The target was a head decoration protein from Comamonadaceae.

Target sequence: MQSCCNAAGVTRDVFTPDDLIVGDHVQTTEALLTGGVAYARGDLLGVDATNTVSLVADPANAKYIMPFTLTAAEATAHAATGNQLQFYSQGEFAQDRVKLAGVALTAPQIVAAKAALGPQKIELRRVL

Starting minibinder sequence: GKSLEDYTIKELKRAVERAYKKEGPKSANAYNFEQLLLIAKEAKSEKDFKIDMRAFGKSPSIRKAFKALGIDLQ

In silico complex, binder last:
């Protein structure tokens, strides 16, 4: 029954959680979602003056973290309803699971993201 | 109501799916159920799943969804 893991990365029923959340005091905030683009869980999000979140191009503009993986079609459908979704607004998150438009952060991008998110009480942590 | 701690990811997902089907896609809770289902889809561990559910459950709108499910949050 053992699944696994992997001498070469093969895993069966043994799981090491590959989790974005690393603490236990996560909070969320409500905001509108920009449609027309795909999102991945862990994407850095900015917010505009209308309380609408979107992907950031520059991690220095990050304010929230995306909890959901959505296709562009799903994001468009949510945006068209006018309903708010919830996004991570405080907590501790694995720096290796946070993303810039679906792509893991480089070391300079991690530094910039930490600086932008710290005032929001979002801490990016190394998970060993 | 049952405590959130008493649910696995699969059990909560099933409960939300039943409630969504019963209430319908135009109900007041439909989008709250959709958010819970998205979190359940992403969950990689039972611990992180429950952390997410409690964080989302602090919202008044999500609390209405948990009330409809009969789930007690801490």
């Amino acid at each position: 029954m053992q699944s696994c893991c992997n001498a070469a990365g093969v895993t069966r029923d043994v799981f090491t959680p590959d989790d974005l959340i690393v603490g236990d005091h996560v909070q969320t905030t409500e905001a509108l979602l920009t449609g027309g683009v795909a999102y991945a869980r862990g994407d850095l999000l900015g917010v505009d003056a209308t309380n609408t979140v979107s992907l950031v191009a520059d991690p220095a503009n990050a304010k929230y973290i995306m909890p959901f993986t959505l296709t562009a079609a799903e994001a468009t459908a949510h945006a068209a309803t006018g309903n708010q979704l919830q996004f991570y607004s405080q907590g501790e998150f694995a720096q290796d699971r946070v993303k810039l438009a679906g792509v893991a952060l480089t070391a300079p991008q991690i530094v910039a993201a930490k600086a932008a998110l710290g005032p929001q009480k979002i801490e990016l942590r190394r998970v060993l | 109501g049952k405590s959130l701690e008493d649910y696995t990811i699969k059990e909560l997902k099933r409960a939300v799916e039943r409630a969504y089907k019963k209430e319908g896609p135009k109900s007041a809770n439909a989008y709250n159920f959709e958010q819970l289902l998205l979190i359940a889809k992403e969950a990689k561990s039972e611990k992180d799943f429950k952390i997410d559910m409690r964080a989302f459950g602090k919202s008044p709108s999500i609390r209405k969804a948990f009330k409809a499910l009969g789930i007690d949050l801490q």

Every structure and every effect on binding described here was computed, not measured.

The first round made the swap F56Q in the binder's third helix, where Phe56 lay against the target's Thr28, Pro67, Phe68 and Gln86 and hydrogen-bonded to Gln86 through its backbone. The swap was predicted to be damaging, so the starting design remained the current lead. Of those partners, glutamine kept only Gln86, which suggests that a flexible polar chain could not cover the surface as the ring had.

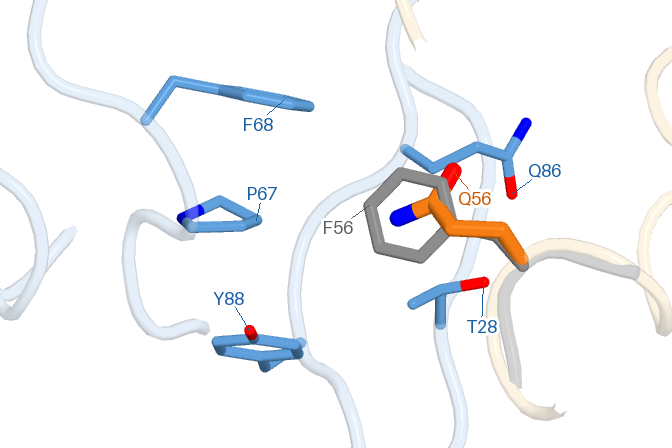
The F56Q swap, with the old side chain in gray, the new one in orange, and target residues Thr28, Pro67, Phe68, Gln86 and Tyr88 in blue. The close-ups each come from a single predicted structure, whose polar contacts are dashed; a bond that most other predictions lack is treated as absent in the text.

Round two combined Y31L and D52W. Tyr31, in the binder's second helix, touched target Asn83, while Asp52, in the third, formed a salt bridge with target Arg41 and a hydrogen bond with target Tyr88. The pair was predicted to be severely damaging and was dropped. The binder could no longer be placed reliably on the target, and this round alone could not show which swap was responsible.

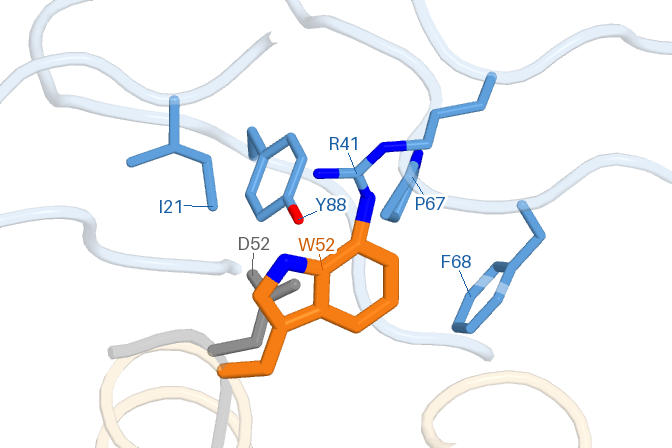
The D52W swap beside target residues Ile21, Arg41 and Tyr88.

Next came I62M in the fourth helix, where isoleucine only grazed target Gln86. Predicted to be advantageous, this variant became the current lead. Methionine made equally little contact. Elsewhere, binder Lys44 met target Asp19 and binder Asp52 lost its salt bridge, shifts that did not readily explain the gain.

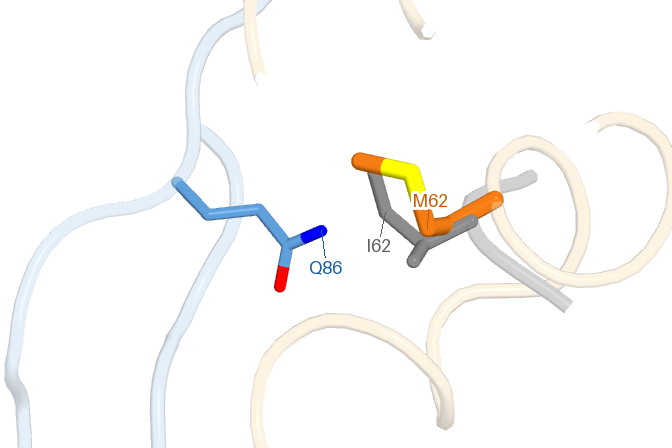
The I62M swap and the target's Gln86.

Round four paired L38I with I51N. Leu38, in the second helix, rested on the target's Phe68 and Leu70, and Ile51, in the third, on its Ile21, Asp24, His25 and Val26. The computed effect was very damaging, and neither swap was kept. Ile38 missed Leu70, while Asn51 retained only Ile21 and added a hydrogen bond to the backbone of target Gly23. Lost nonpolar packing probably outweighed the new polar contacts, which included salt bridges from binder Asp48 and Asp52 to target Arg41.

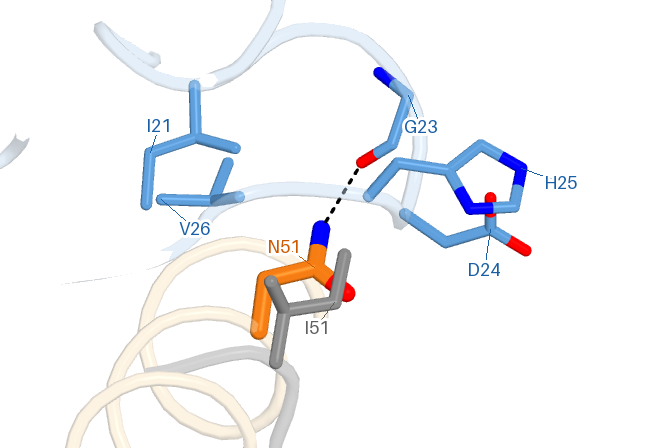
The I51N swap among target residues Ile21, Gly23, Asp24, His25 and Val26.

The swap D48Q altered a third-helix aspartate that touched the target's Asp19 and Ile21, placing two negative charges close together. It was predicted to be advantageous and joined I62M in the current lead. Gln48 hydrogen-bonded to the backbone of Ile21. The neutral amide likely helped both by removing the repulsion and by supplying a hydrogen-bond donor, which a carboxylate lacks.

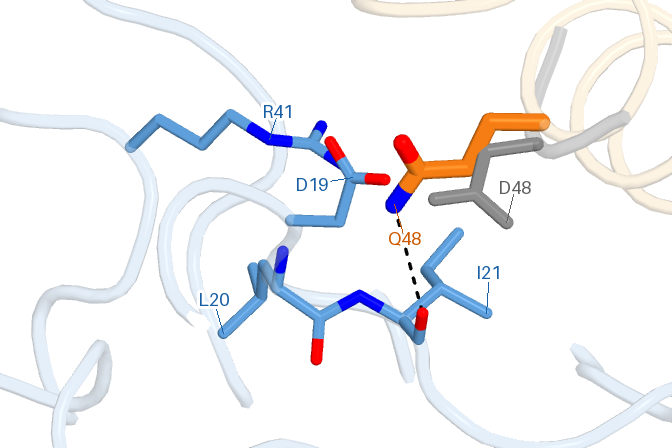
The D48Q swap with target residues Asp19, Leu20, Ile21 and Arg41.

In round six, D52K reversed the charge of the aspartate that leaned on target Tyr88 and hydrogen-bonded to it. The prediction was of heavy damage, and the aspartate stayed. No dependable bound arrangement emerged. A long, positive side chain may have been unwelcome near target Arg41, besides giving up the aspartate's bond to Tyr88.

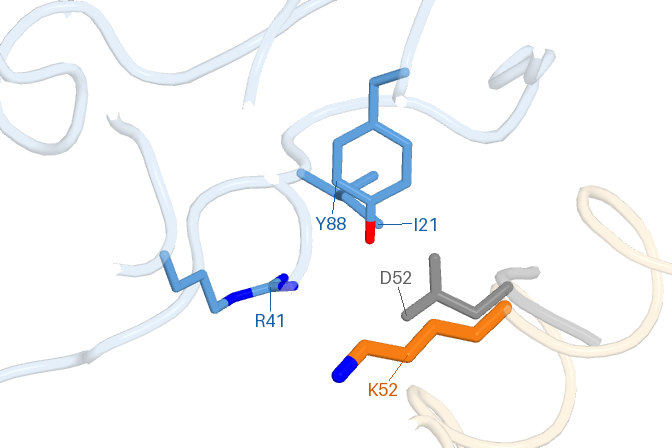
The D52K swap near the target's Ile21, Arg41 and Tyr88.

L38V then shortened the leucine that spanned the target's Phe68 and Leu70. This swap was predicted to be strongly damaging and was discarded. Valine reached only Phe68, and binder Glu42, a helical turn away, lost its contact with Phe68 and its hydrogen bond to the backbone of target Thr69. Isoleucine had also missed Leu70, so leucine's branching farther from the backbone seemed to be what let it bridge the patch.

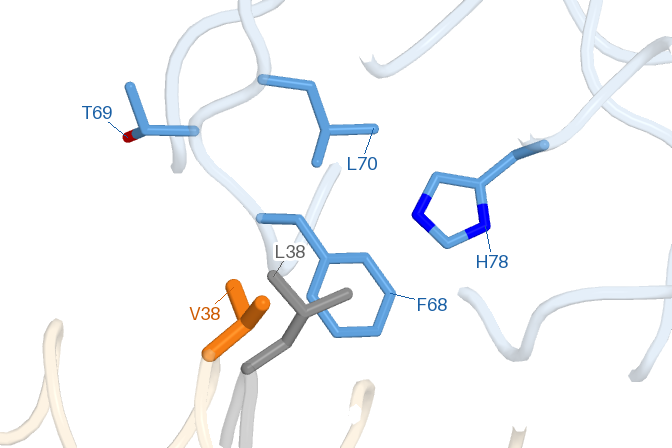
The L38V swap with target residues Phe68, Thr69, Leu70 and His78.

Round eight tried Y31L alone. In the current lead, Tyr31 hydrogen-bonded to target His78 and lay against that residue, Asn83 and Leu85. The swap was predicted to be tolerated, with no real change, and was not adopted. Leucine lost His78 but kept Asn83 and Leu85, implying that the ring and its hydroxyl were dispensable.

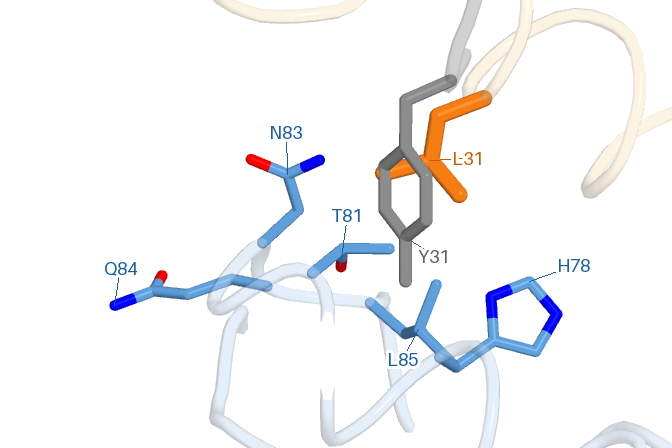
The Y31L swap facing the target's His78, Asn83 and Leu85.

Y31E put an acid in place of the same tyrosine, beside target His78, Asn83 and Leu85. Modelled binding was essentially unchanged, as was the current lead. Glutamate preserved those contacts, including a hydrogen bond to His78. Since both a hydrocarbon and a charge were tolerated, the position was probably partly exposed to solvent.

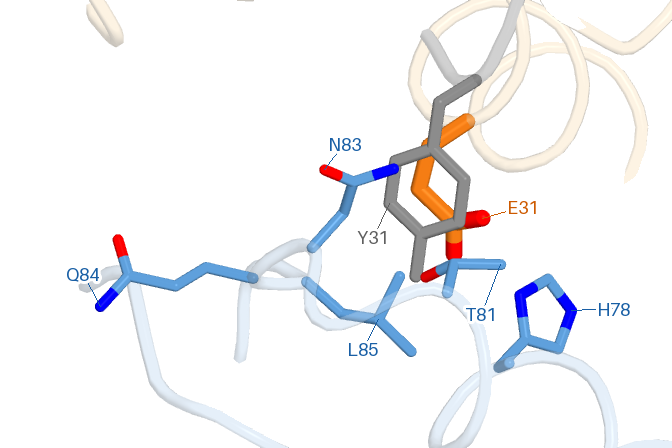
The Y31E swap alongside target residues His78, Asn83 and Leu85.

Round ten made I39L in the second helix, at an isoleucine that just brushed target Phe68. The predicted effect was neutral, so isoleucine remained. Leucine settled more fully against Phe68, but the extra contact apparently added little.

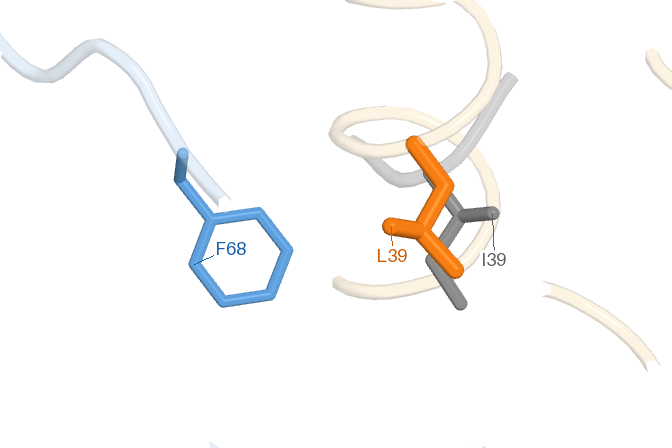
The I39L swap and the target's Phe68.

I51V trimmed a carbon from the isoleucine resting on the target's Ile21 and Val26. It was computed to be tolerated without benefit and was not carried forward. Valine held both partners and also touched target Asp24. A smaller nonpolar side chain thus seemed sufficient to maintain the Val26 contact that asparagine had lost.

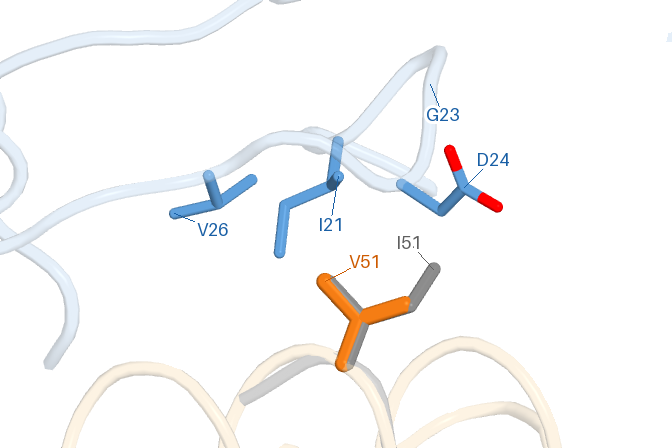
The I51V swap among target residues Ile21, Gly23, Asp24 and Val26.

With F56M, round twelve returned to the phenylalanine covering target Thr28, Pro67, Phe68 and Gln86. The swap was predicted to be damaging and was set aside. Methionine lost Thr28, although it kept the other partners and the backbone hydrogen bond. Nonpolar character alone appeared insufficient, perhaps because a flexible chain offers less surface than a flat ring.

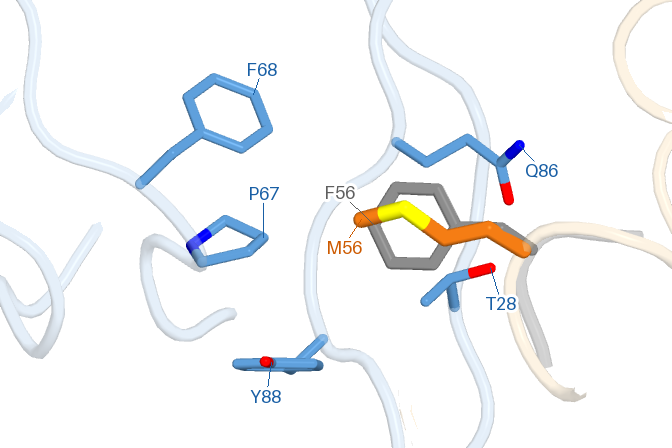
The F56M swap with the target's Thr28, Pro67, Phe68 and Gln86.

I39V shrank the isoleucine at the edge of target Phe68. Predicted binding hardly moved, and the current lead stood. Valine made contact with Phe68, as leucine had, suggesting that the exact shape of this aliphatic side chain mattered much less than that of its neighbor, binder Leu38.

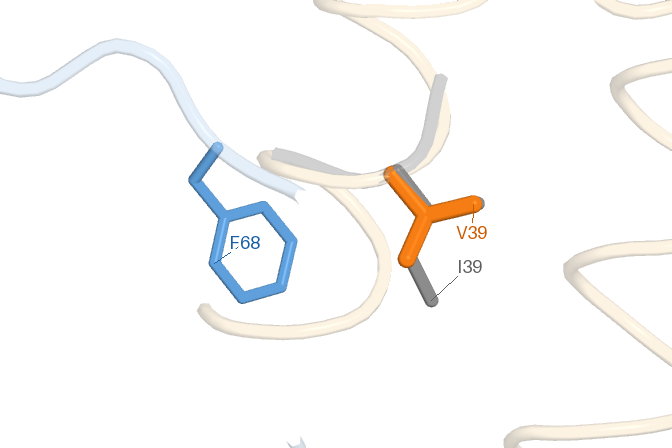
The I39V swap next to target Phe68.

Round fourteen introduced A55R in the third helix, where alanine's methyl group sat against target Val26. Arginine was predicted to be highly damaging and was rejected. The modelled complex was too uncertain for contacts to be read. Most plausibly, the helix approached the target too closely here to admit a long, charged side chain.

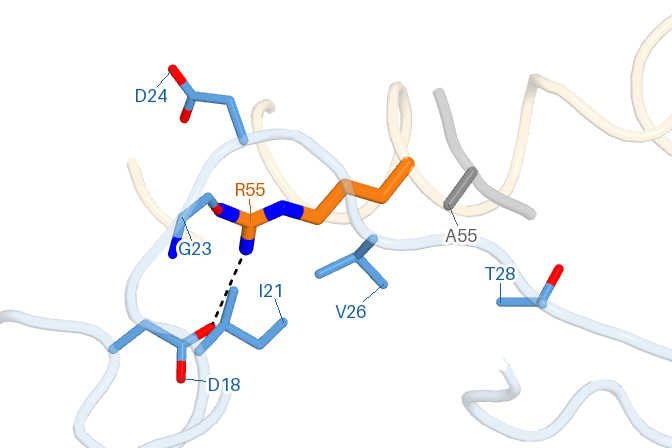
The A55R swap with target residues Ile21, Asp24, Val26 and Thr28.

F56L exchanged the ring lying on target Thr28, Pro67, Phe68 and Gln86 for a branched aliphatic group. The computed effect was damaging, and phenylalanine was retained. Leucine touched only Gln86, with the backbone hydrogen bond intact, and was presumably too short to reach across the patch.

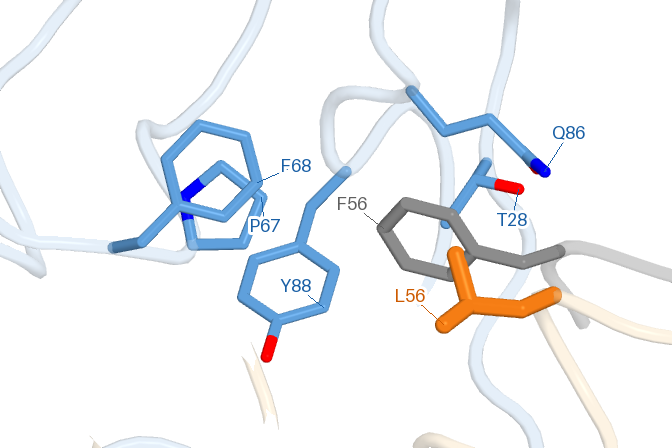
The F56L swap beside target residues Thr28, Pro67, Phe68 and Gln86.

In round sixteen, F56H offered a smaller, polar ring to phenylalanine's target partners, Thr28, Pro67, Phe68 and Gln86. It too was predicted to be damaging and was not kept. Histidine held Thr28 and Gln86 and added a hydrogen bond to the latter, but lost Pro67 and Phe68. The new bond apparently did not compensate for the smaller nonpolar face.

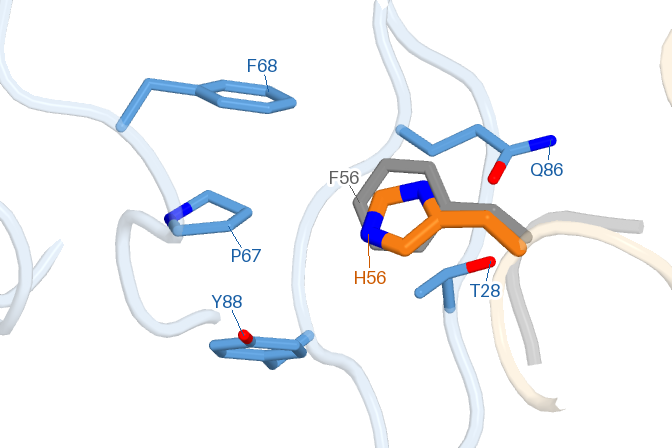
The F56H swap near the target's Thr28, Pro67, Phe68 and Gln86.

K47A and F56Y were then made together in the third helix. Lys47 formed a salt bridge with target Asp24, and Phe56 still covered target Thr28, Pro67, Phe68 and Gln86. The pair was predicted to be tolerated, about level with the current lead, which it did not replace. Ala47 gave up the salt bridge and only skimmed target Val14. Tyr56 lost Pro67 and Phe68, kept Thr28 and Gln86, and added a hydrogen bond to the Gln86 backbone. Its packing partners matched histidine's, hinting that the larger ring mattered, although neither swap was tested alone.

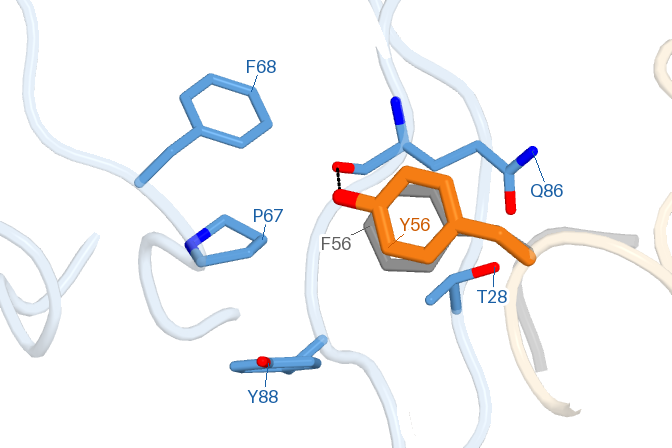
The F56Y swap with target residues Thr28, Pro67, Phe68 and Gln86.

Round eighteen made D52W by itself, replacing the aspartate bonded to target Tyr88. It was predicted to be severely damaging and was dropped. Tryptophan left Tyr88 for the target's Asp18, Ile21 and Arg41, while binder Ile51 lost its hold on Ile21 and Val26. The bulky ring probably disturbed its neighbor's packing as well as removing a hydrogen bond. With Y31L tolerated alone, D52W became the likely source of the damage in round two.

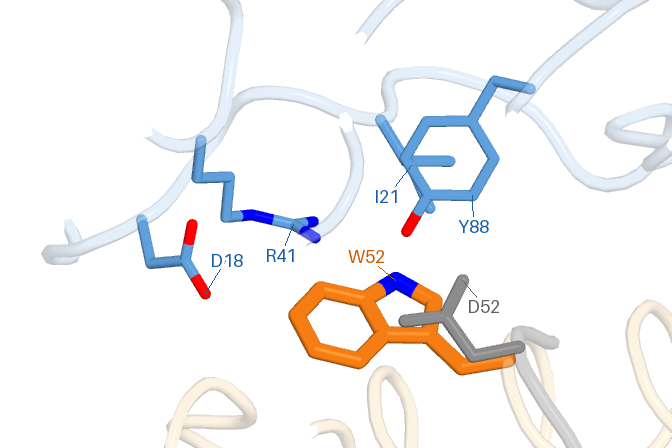
The D52W swap among the target's Asp18, Ile21, Arg41 and Tyr88.

Round nineteen combined Y31H and F66L. Tyr31 touched target His78, Asn83 and Leu85 and hydrogen-bonded to His78, whereas Phe66, in the fourth helix, had no consistent contact with the target. The pair was predicted to be advantageous and entered the current lead. His31 touched only Asn83, Leu66 remained without a steady partner, and binder Ile51 gained target Asp24. These contacts did not clearly account for the improvement, and neither swap could be credited alone.

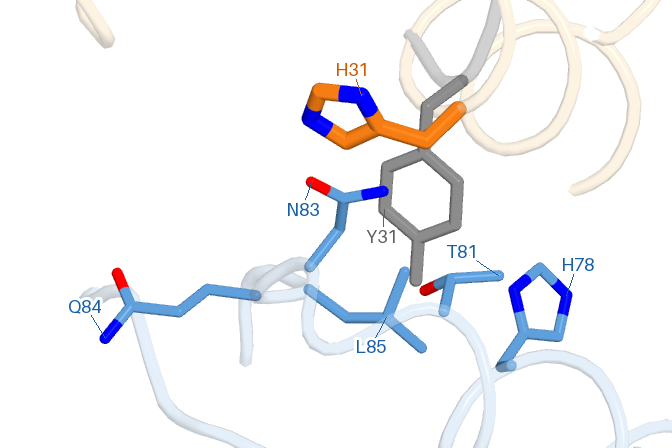
The Y31H swap facing target residues His78, Asn83 and Leu85.

That design was the best overall. It carried Y31H, D48Q, I62M and F66L, its interface was modelled with confidence, and its predicted binding was far better than that of the starting design.

Final sequence: GKSLEDYTIKELKRAVERAYKKEGPKSANAHNFEQLLLIAKEAKSEKQFKIDMRAFGKSPSMRKALKALGIDLQ

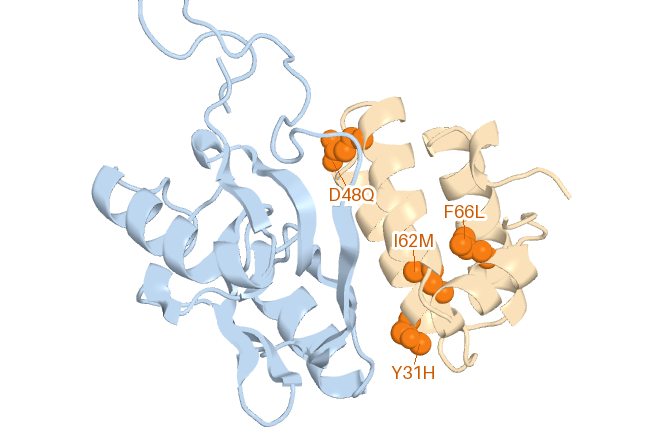
The final complex, with the target in pale blue, the binder in pale orange, and the side chains that differ from the start as orange spheres.

Taken together, the predictions favored a binder anchored by closely fitted side chains on its second and third helices. They preferred leucine at position 38, reaching both Phe68 and Leu70 of the target, and phenylalanine at 56, covering target Thr28, Pro67, Phe68 and Gln86, with tyrosine a possible alternative. Position 51 suited isoleucine or valine against target Ile21 and Val26, position 55 a small alanine against Val26, and position 52 an aspartate bonded to target Tyr88. At 48, near target Asp19, neutral glutamine was favored over aspartate. Binder Gln35, Glu42 and Ser59 added hydrogen bonds to target Gln86, Thr69 and Glu30, respectively, but were never varied.

Binder positions 31 and 39 were permissive, while Met62 and the pairing of His31 with Leu66 were favored for reasons the contacts left unclear. The predictions argued against valine at 38, against smaller or nonaromatic side chains at 56, and against bulky or positively charged residues at 52 and 55.